# Editing a minibinder against a Nudix hydrolase domain-containing protein

Target sequence: MAIALSCGLVLLNEDAEILLAHATETRHWDIPKGAPEPGESDREAALRETREETGLVLAPHTLIELGRFALRRGKDVHLFATRLRRADISLNALICTSMFASYHSGRLIPEMDAYRWASADDVPHYASQSLARLFAVALPLAEIHARLLAAGR

Starting binder: MTEEERRRREAAVMALVRRAREALASPVPLSMAQLKAMFRELKAILVEVAMTGGVDELIQALKEVIYEVLRQQKLKAARERARRRGGQ

Predicted structure:
């Protein structure tokens, strides 16, 4: 069975909270992520998915690489991280330009319709079980934040 | 800001959004005069927001315009693909 790959961004603020986006018409919040397109590096895919799902345009050199992780059976994620101050982002102004057909109406609607900062304690309440486990075990948010600070972010 | 001021601004923003939606749904491109009129209305709203607040309402209205533009672009692309297949 082929392993699917998504490339994603862990965006932390100065309090080590992670930016999550609500997947429209679901119960779950997720990081910006998606499959790379032909000819696209994984870093480029993470940046593109972030722009498409949040409107944020980030320079490639601002990202640190976190590594590739198994999210669940048959699905891997390649994660990058960066840091921005809470004051530099108005959550209300973030916008998802990636559209899908509504499960209820068939009308094209944005794939993400809300955004929040989530602390490590909040993540299990908002994210999918597999994503929450990843940040609880393999990638504690405080450790990612420390790595970003050490990298001069 | 009073409740009446808030309602007036919301109405003005929604009217601008409605006019933008109508323009984007039209096959006829906007003229320079129409663009100038829309910018003048937007500027008036931005000045009012700077004086009295209401940034969140303006942001939501602008996002609705962006969503409608994206819908129309995807519908246009879908119609183009169907026309090419049916025109063979």
């Amino acid at each position: 069975m082929a392993i699917a790959l998504s490339c994603g961004l862990v965006l932390l603020n100065e309090d080590a909270e992670i930016l999550l986006a609500h997947a429209t018409e679901t119960r779950h919040w997720d990081i910006p992520k998606g499959a790379p397109e032909p000819g696209e590096s994984d870093r480029e895919a993470a940046l593109r998915e972030t722009r498409e799902e949040t409107g944020l345009v980030l320079a490639p050199h601002t990202l640190i690489e976190l590594g590739r992780f198994a999210l669940r059976r048959g699905k891997d994620v390649h994660l990058f991280a960066t840091r921005l101050r809470r004051a530099d982002i108005s959550l209300n102004a973030l916008i998802c330009t990636s559209m899908f057909a509504s499960y209820h109406s068939g009308r094209l609607i944005p794939e993400m319709d809300a955004y929040r900062w989530a602390s490590a304690d909040d993540v299990p309440h908002y994210a999918s079980q597999s994503l929450a486990r990843l940040f609880a075990v393999a990638l504690p948010l405080a450790e990612i934040h420390a790595r970003l600070l050490a990298a001069g972010r | 800001m009073t409740e009446e001021e808030r309602r007036r601004r919301e109405a003005a923003v929604m009217a601008l959004v409605r006019r933008a939606r109508e323009a984007l749904a039209s096959p006829v491109p906007l003229s320079m005069a129409q663009l100038k009129a829309m910018f003048r209305e937007l500027k008036a709203i931005l000045v009012e927001v700077a004086m009295t607040g209401g940034v969140d309402e303006l942001i939501q209205a602008l996002k609705e315009v962006i969503y409608e533009v994206l819908r129309q672009q995807k519908l246009k692309a879908a119609r183009e693909r169907a026309r090419r297949r049916g025109g063979q």

All structures and binding changes here are computed predictions, not experimental observations.

## I to L at position 59, I to V at 66, R to W at 71

Q: The starting binder is the first template, the best design so far. Its helix 3 residues I59, I66 and R71 touch target N92, I95 and L108, respectively. How does this candidate compare?

A: It scores below the template and has no reliable pose. Losing R71's hydrogen bond to the target's L108 backbone may contribute.

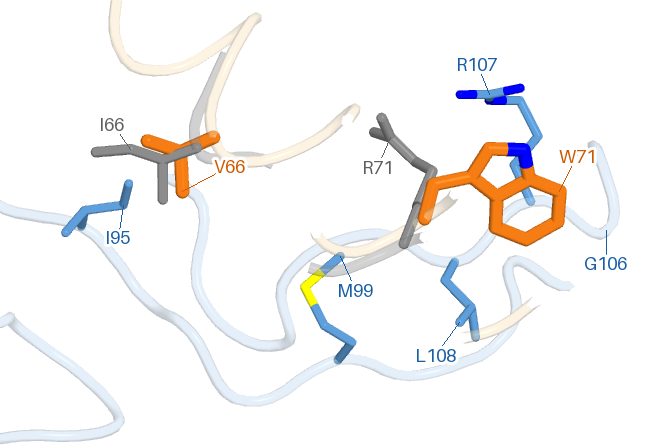
R to W at 71 and I to V at 66 near target I95, R107 and L108, with old side chains gray, new ones orange and target residues blue. These views use one predicted model apiece and draw its polar contacts as dashes; the text follows the consensus of the predictions, so the two can differ.

## M to K at position 51

Q: Binder M51, on helix 2, makes no lasting target contact. Does a positive charge matter here?

A: The edit is predicted to be harmless, probably because lysine also stays clear of the target. The template stays.

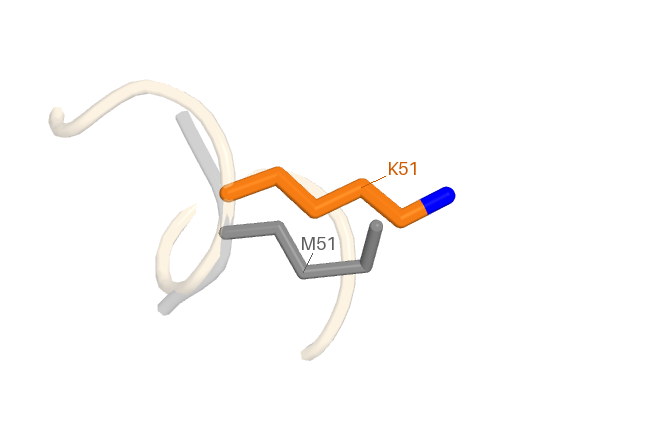
M to K at 51, with the old binder overlaid on the new pose.

## T to A at position 52

Q: Neighbouring binder T52 also lacks a lasting target contact. What does alanine do?

A: This candidate is a far better predicted binder and becomes the template. A52 makes no steady contact, but the pose shifts: binder F39, K43 and L46 now meet target T97, I95 and A93, while binder D56 loses its hydrogen bond to target N92. Alanine, smaller and more helix-friendly, may let helix 2 settle against the target.

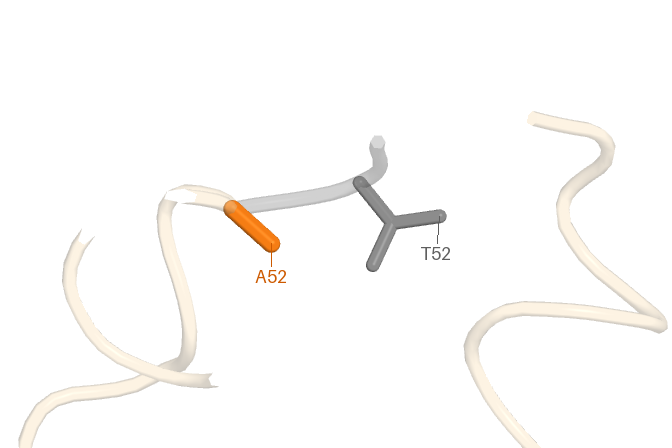
T to A at 52, with the old binder overlaid on the new pose.

## K to V at position 63

Q: On helix 3, binder K63 hydrogen-bonds to the backbone of target N92 and L94. How does valine fare?

A: It scores far below the template, with no dependable pose. Valine's side chain cannot donate those bonds, a likely cause.

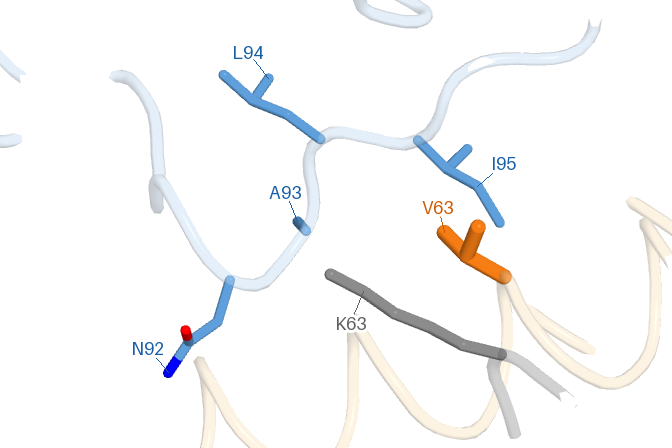
K to V at 63, overlaid on the earlier pose near target N92 and L94.

## A to N at position 50, M to H at 51, Y to V at 67

Q: In this template, binder A50 touches target N92 and A93, M51 touches target I89 and S90, and Y67 touches target I95 and P110. What follows from replacing them?

A: The candidate is far inferior by the score. N50 hydrogen-bonds to target S90, but H51 loses contact, V67 keeps only P110, and binder K63 loses its bond to target L94. Reduced nonpolar packing may be responsible.

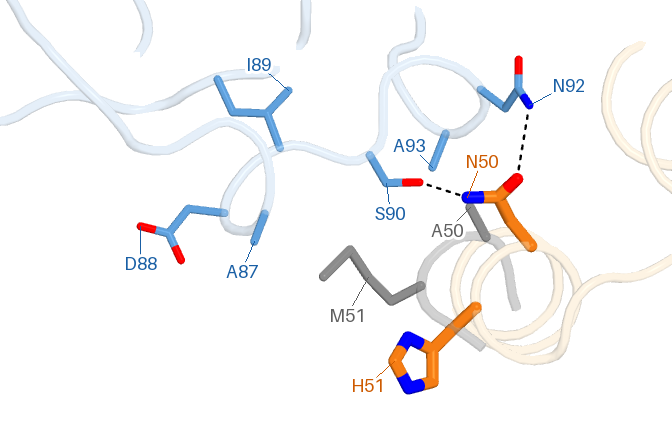
A to N at 50 and M to H at 51 near target I89, S90, N92 and A93.

## K to R at position 63

Q: Binder K63 donates hydrogen bonds to the target backbone at N92 and L94. How does another positive residue compare?

A: The edit is predicted to be very harmful, and no reliable pose emerges. Arginine can donate such bonds too, so its bulkier tip may fit poorly in this particular template.

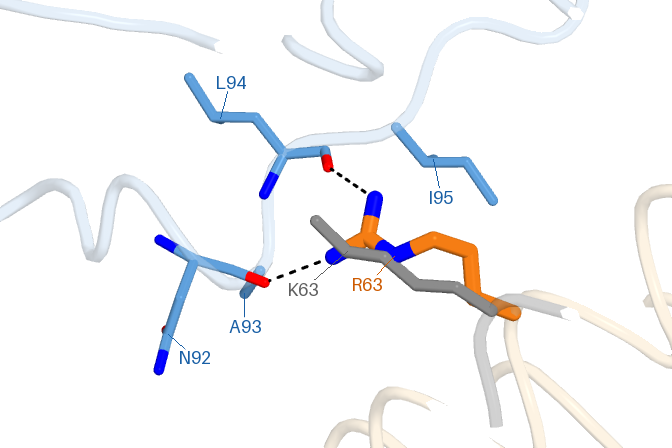
K to R at 63 near target N92 and L94.

## K to T at position 43, K to S at 63, K to V at 74

Q: Binder K43 touches target I95 and bonds to the target's G55 backbone, K63 bonds to target N92 and L94, and K74 lies against target M99 and L108. What do shorter residues do?

A: They are predicted to destabilize the complex greatly, leaving its pose uncertain. They may lack lysine's reach, though no single edit can be blamed.

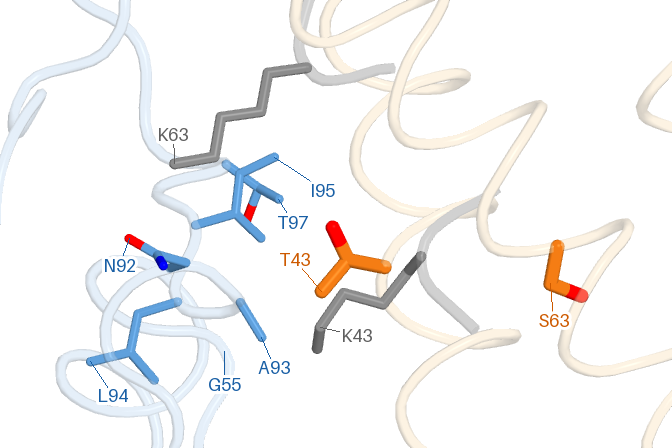
K to T at 43 and K to S at 63 near target G55, N92, L94 and I95.

## L to A at position 70

Q: Binder L70, on helix 3, rests against target T97 and M99. Does its size matter?

A: The candidate is a much poorer predicted binder. A70 still touches both, but binder F39, K43 and L46 lose their contacts and D56 regains its bond to target N92. Leucine's bulk probably supports the shifted pose.

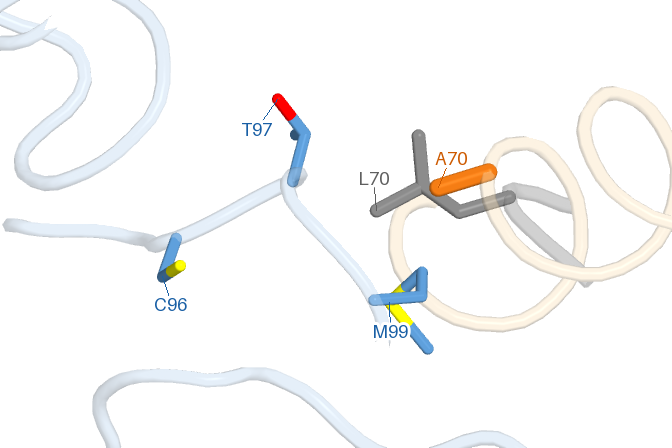
L to A at 70 near target T97 and M99.

## R to E at position 18, A to R at 37, M to K at 51

Q: Binder R18 (helix 1) and A37 (helix 2) have no steady target partners, while M51 touches target I89 and S90. How do these charge changes fare?

A: They score far below the template. None of the new residues holds a target contact, and helix 2 loses packing against target A93 and I95. Lysine at 51, harmless earlier, may be costly now that methionine sits in the interface, but it is not tested alone here.

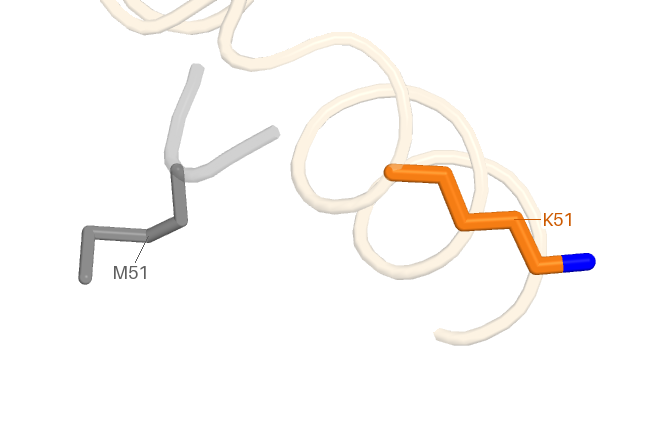
M to K at 51, with the old binder overlaid on the new pose.

## M to E at position 51, Y to E at 67, R to A at 71

Q: Binder M51 meets target I89 and S90, Y67 meets target I95 and P110, and R71 meets target L108 and the like-charged R107. What do two acids and an alanine bring?

A: The candidate is far inferior by the score and cannot be placed reliably. Charges beside nonpolar target residues plausibly outweigh any relief from repulsion.

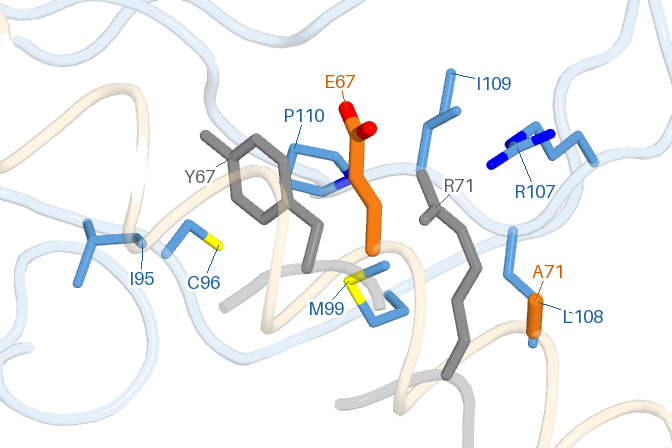
Y to E at 67 and R to A at 71, overlaid on the earlier pose near target I95, R107, L108 and P110.

## V to F at position 47, I to Q at 59, K to V at 63

Q: Binder V47, on helix 2, grazes target A93, I59 touches target N92, and K63 bonds to the target backbone. What is their combined effect when replaced?

A: The edits are predicted to be very harmful, with no trustworthy pose. Valine at 63 does similar damage alone, so little can be learned about the other two.

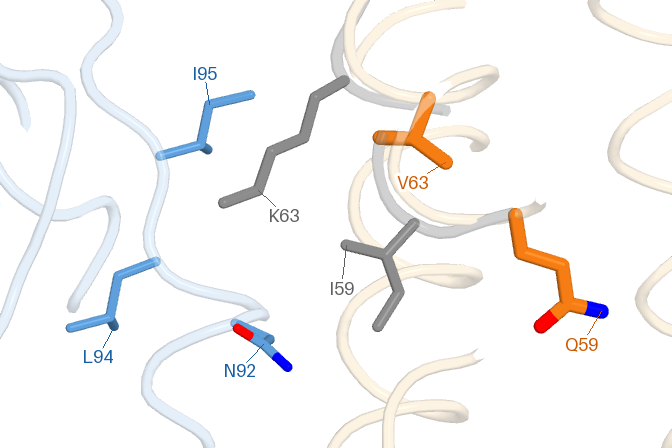
K to V at 63 and I to Q at 59, overlaid on the earlier pose near target N92 and L94.

## F to M at position 39

Q: Binder F39, on helix 2, leans on target T97. How does a flexible chain compare with the ring?

A: It scores about level, and the template stays. M39 loses that contact, and binder K43 and L75 let go of target I95 and L108, suggesting that these contacts are individually minor.

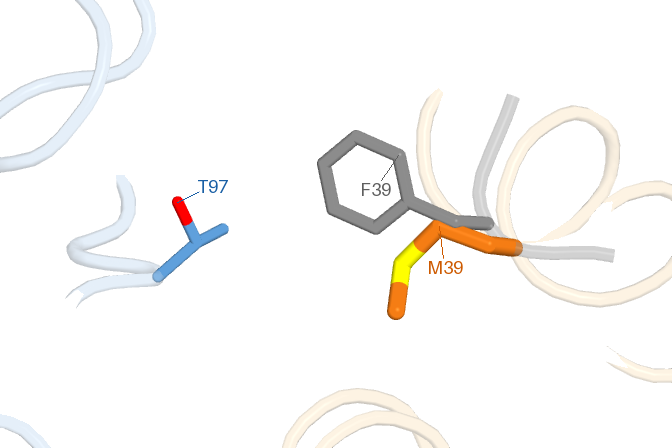
F to M at 39 near target T97.

## Y to F at position 67

Q: Binder Y67, on helix 3, covers target I95 and P110. Does its hydroxyl matter?

A: Removing it is predicted to be harmless, though the edit is not kept. F67 retains both contacts, so the ring probably does the work.

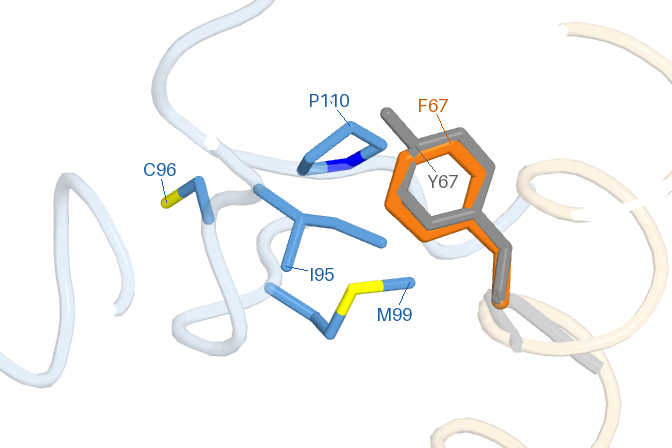
Y to F at 67 near target I95 and P110.

## E to A at position 4

Q: Binder E4, on helix 1, has no regular target partner. What does removing its charge do?

A: Predicted binding hardly changes, and the template stays. A4 likewise appears to lie outside the interface.

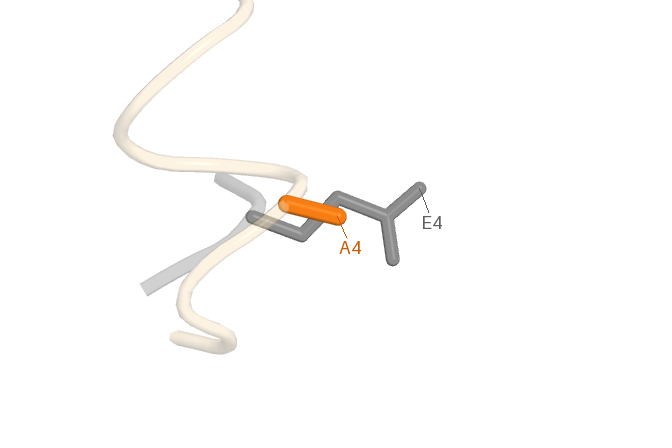
E to A at 4, with no target residue close enough to draw.

## F to Y at position 39, D to T at 56, K to R at 63

Q: Binder F39 touches target T97, D56 on helix 3 brushes target N92, and K63 bonds to target N92 and L94. How does this combination fare?

A: It is superior by the score and becomes the template. Y39 and R63 preserve their positions' contacts, while T56 has none. Binder K74 gains a hydrogen bond to the target's T97 backbone, and target L108 loses its packing with K74 and its bond with binder R71. Arginine at 63 is very harmful alone, so its companions presumably accommodate it, though the contacts do not show how.

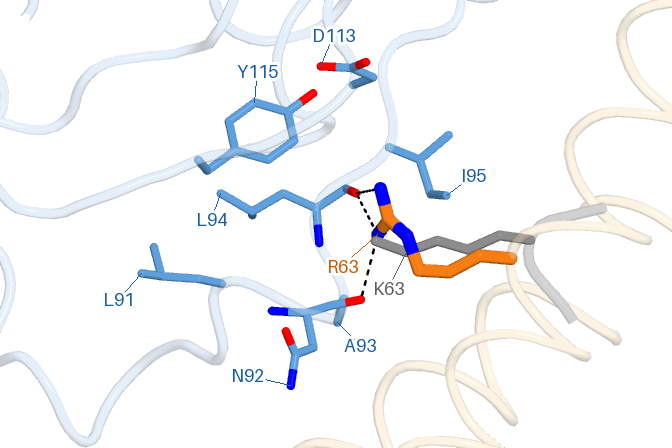
K to R at 63 near target N92, L94, D113 and Y115.

## Y to F at position 39, K to R at 43, I to T at 66

Q: Binder Y39 touches target T97, while K43 and I66 both touch target I95. What happens when all three change?

A: The candidate scores far below the template, without a dependable pose. Polar threonine may suit target I95 poorly, or binder R63 may depend on Y39; the edits cannot be separated.

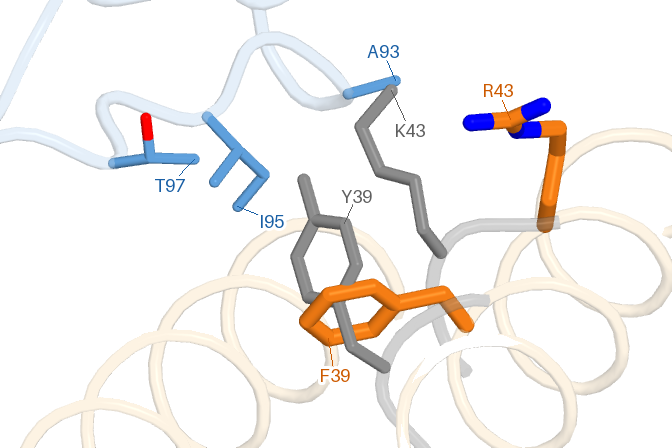
K to R at 43 and Y to F at 39, overlaid on the earlier pose near target I95 and T97.

## What the target wants from a binder

The best design, a far better predicted binder than the start, carries F to Y at position 39, T to A at 52, D to T at 56 and K to R at 63.

Final binder: MTEEERRRREAAVMALVRRAREALASPVPLSMAQLKAMYRELKAILVEVAMAGGVTELIQALREVIYEVLRQQKLKAARERARRRGGQ

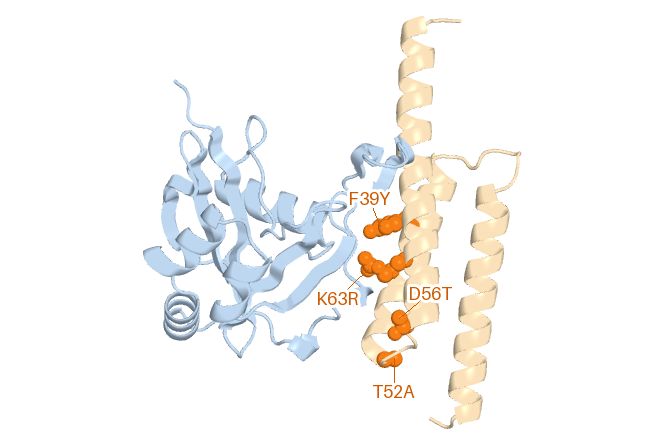
The final complex, with the target pale blue, the binder pale orange and side chains that differ from the start as orange spheres.

The predictions favor two helices lying along target residues 88 to 99 and reaching 107 to 110. On binder helix 2, they favor small alanine at 52, with M51 against target I89 and L46 against target A93 and I95. On helix 3, they favor an aromatic ring at 67 over target I95 and P110, and leucine's bulk at 70 against target T97 and M99. Binder I59, I66, R71, K74 and L75 add packing, and E68 forms a salt bridge with target R107, though none is tested alone.

At binder position 63, the predictions favor a long, positive hydrogen-bond donor for the target's N92 and L94 backbone: lysine, or arginine when accompanied by Y39 and T56. They disfavor shortening 63 or 70 and, on the weaker evidence of combined edits, putting polar or charged residues at 51, 66 or 67 once those positions pack against the target.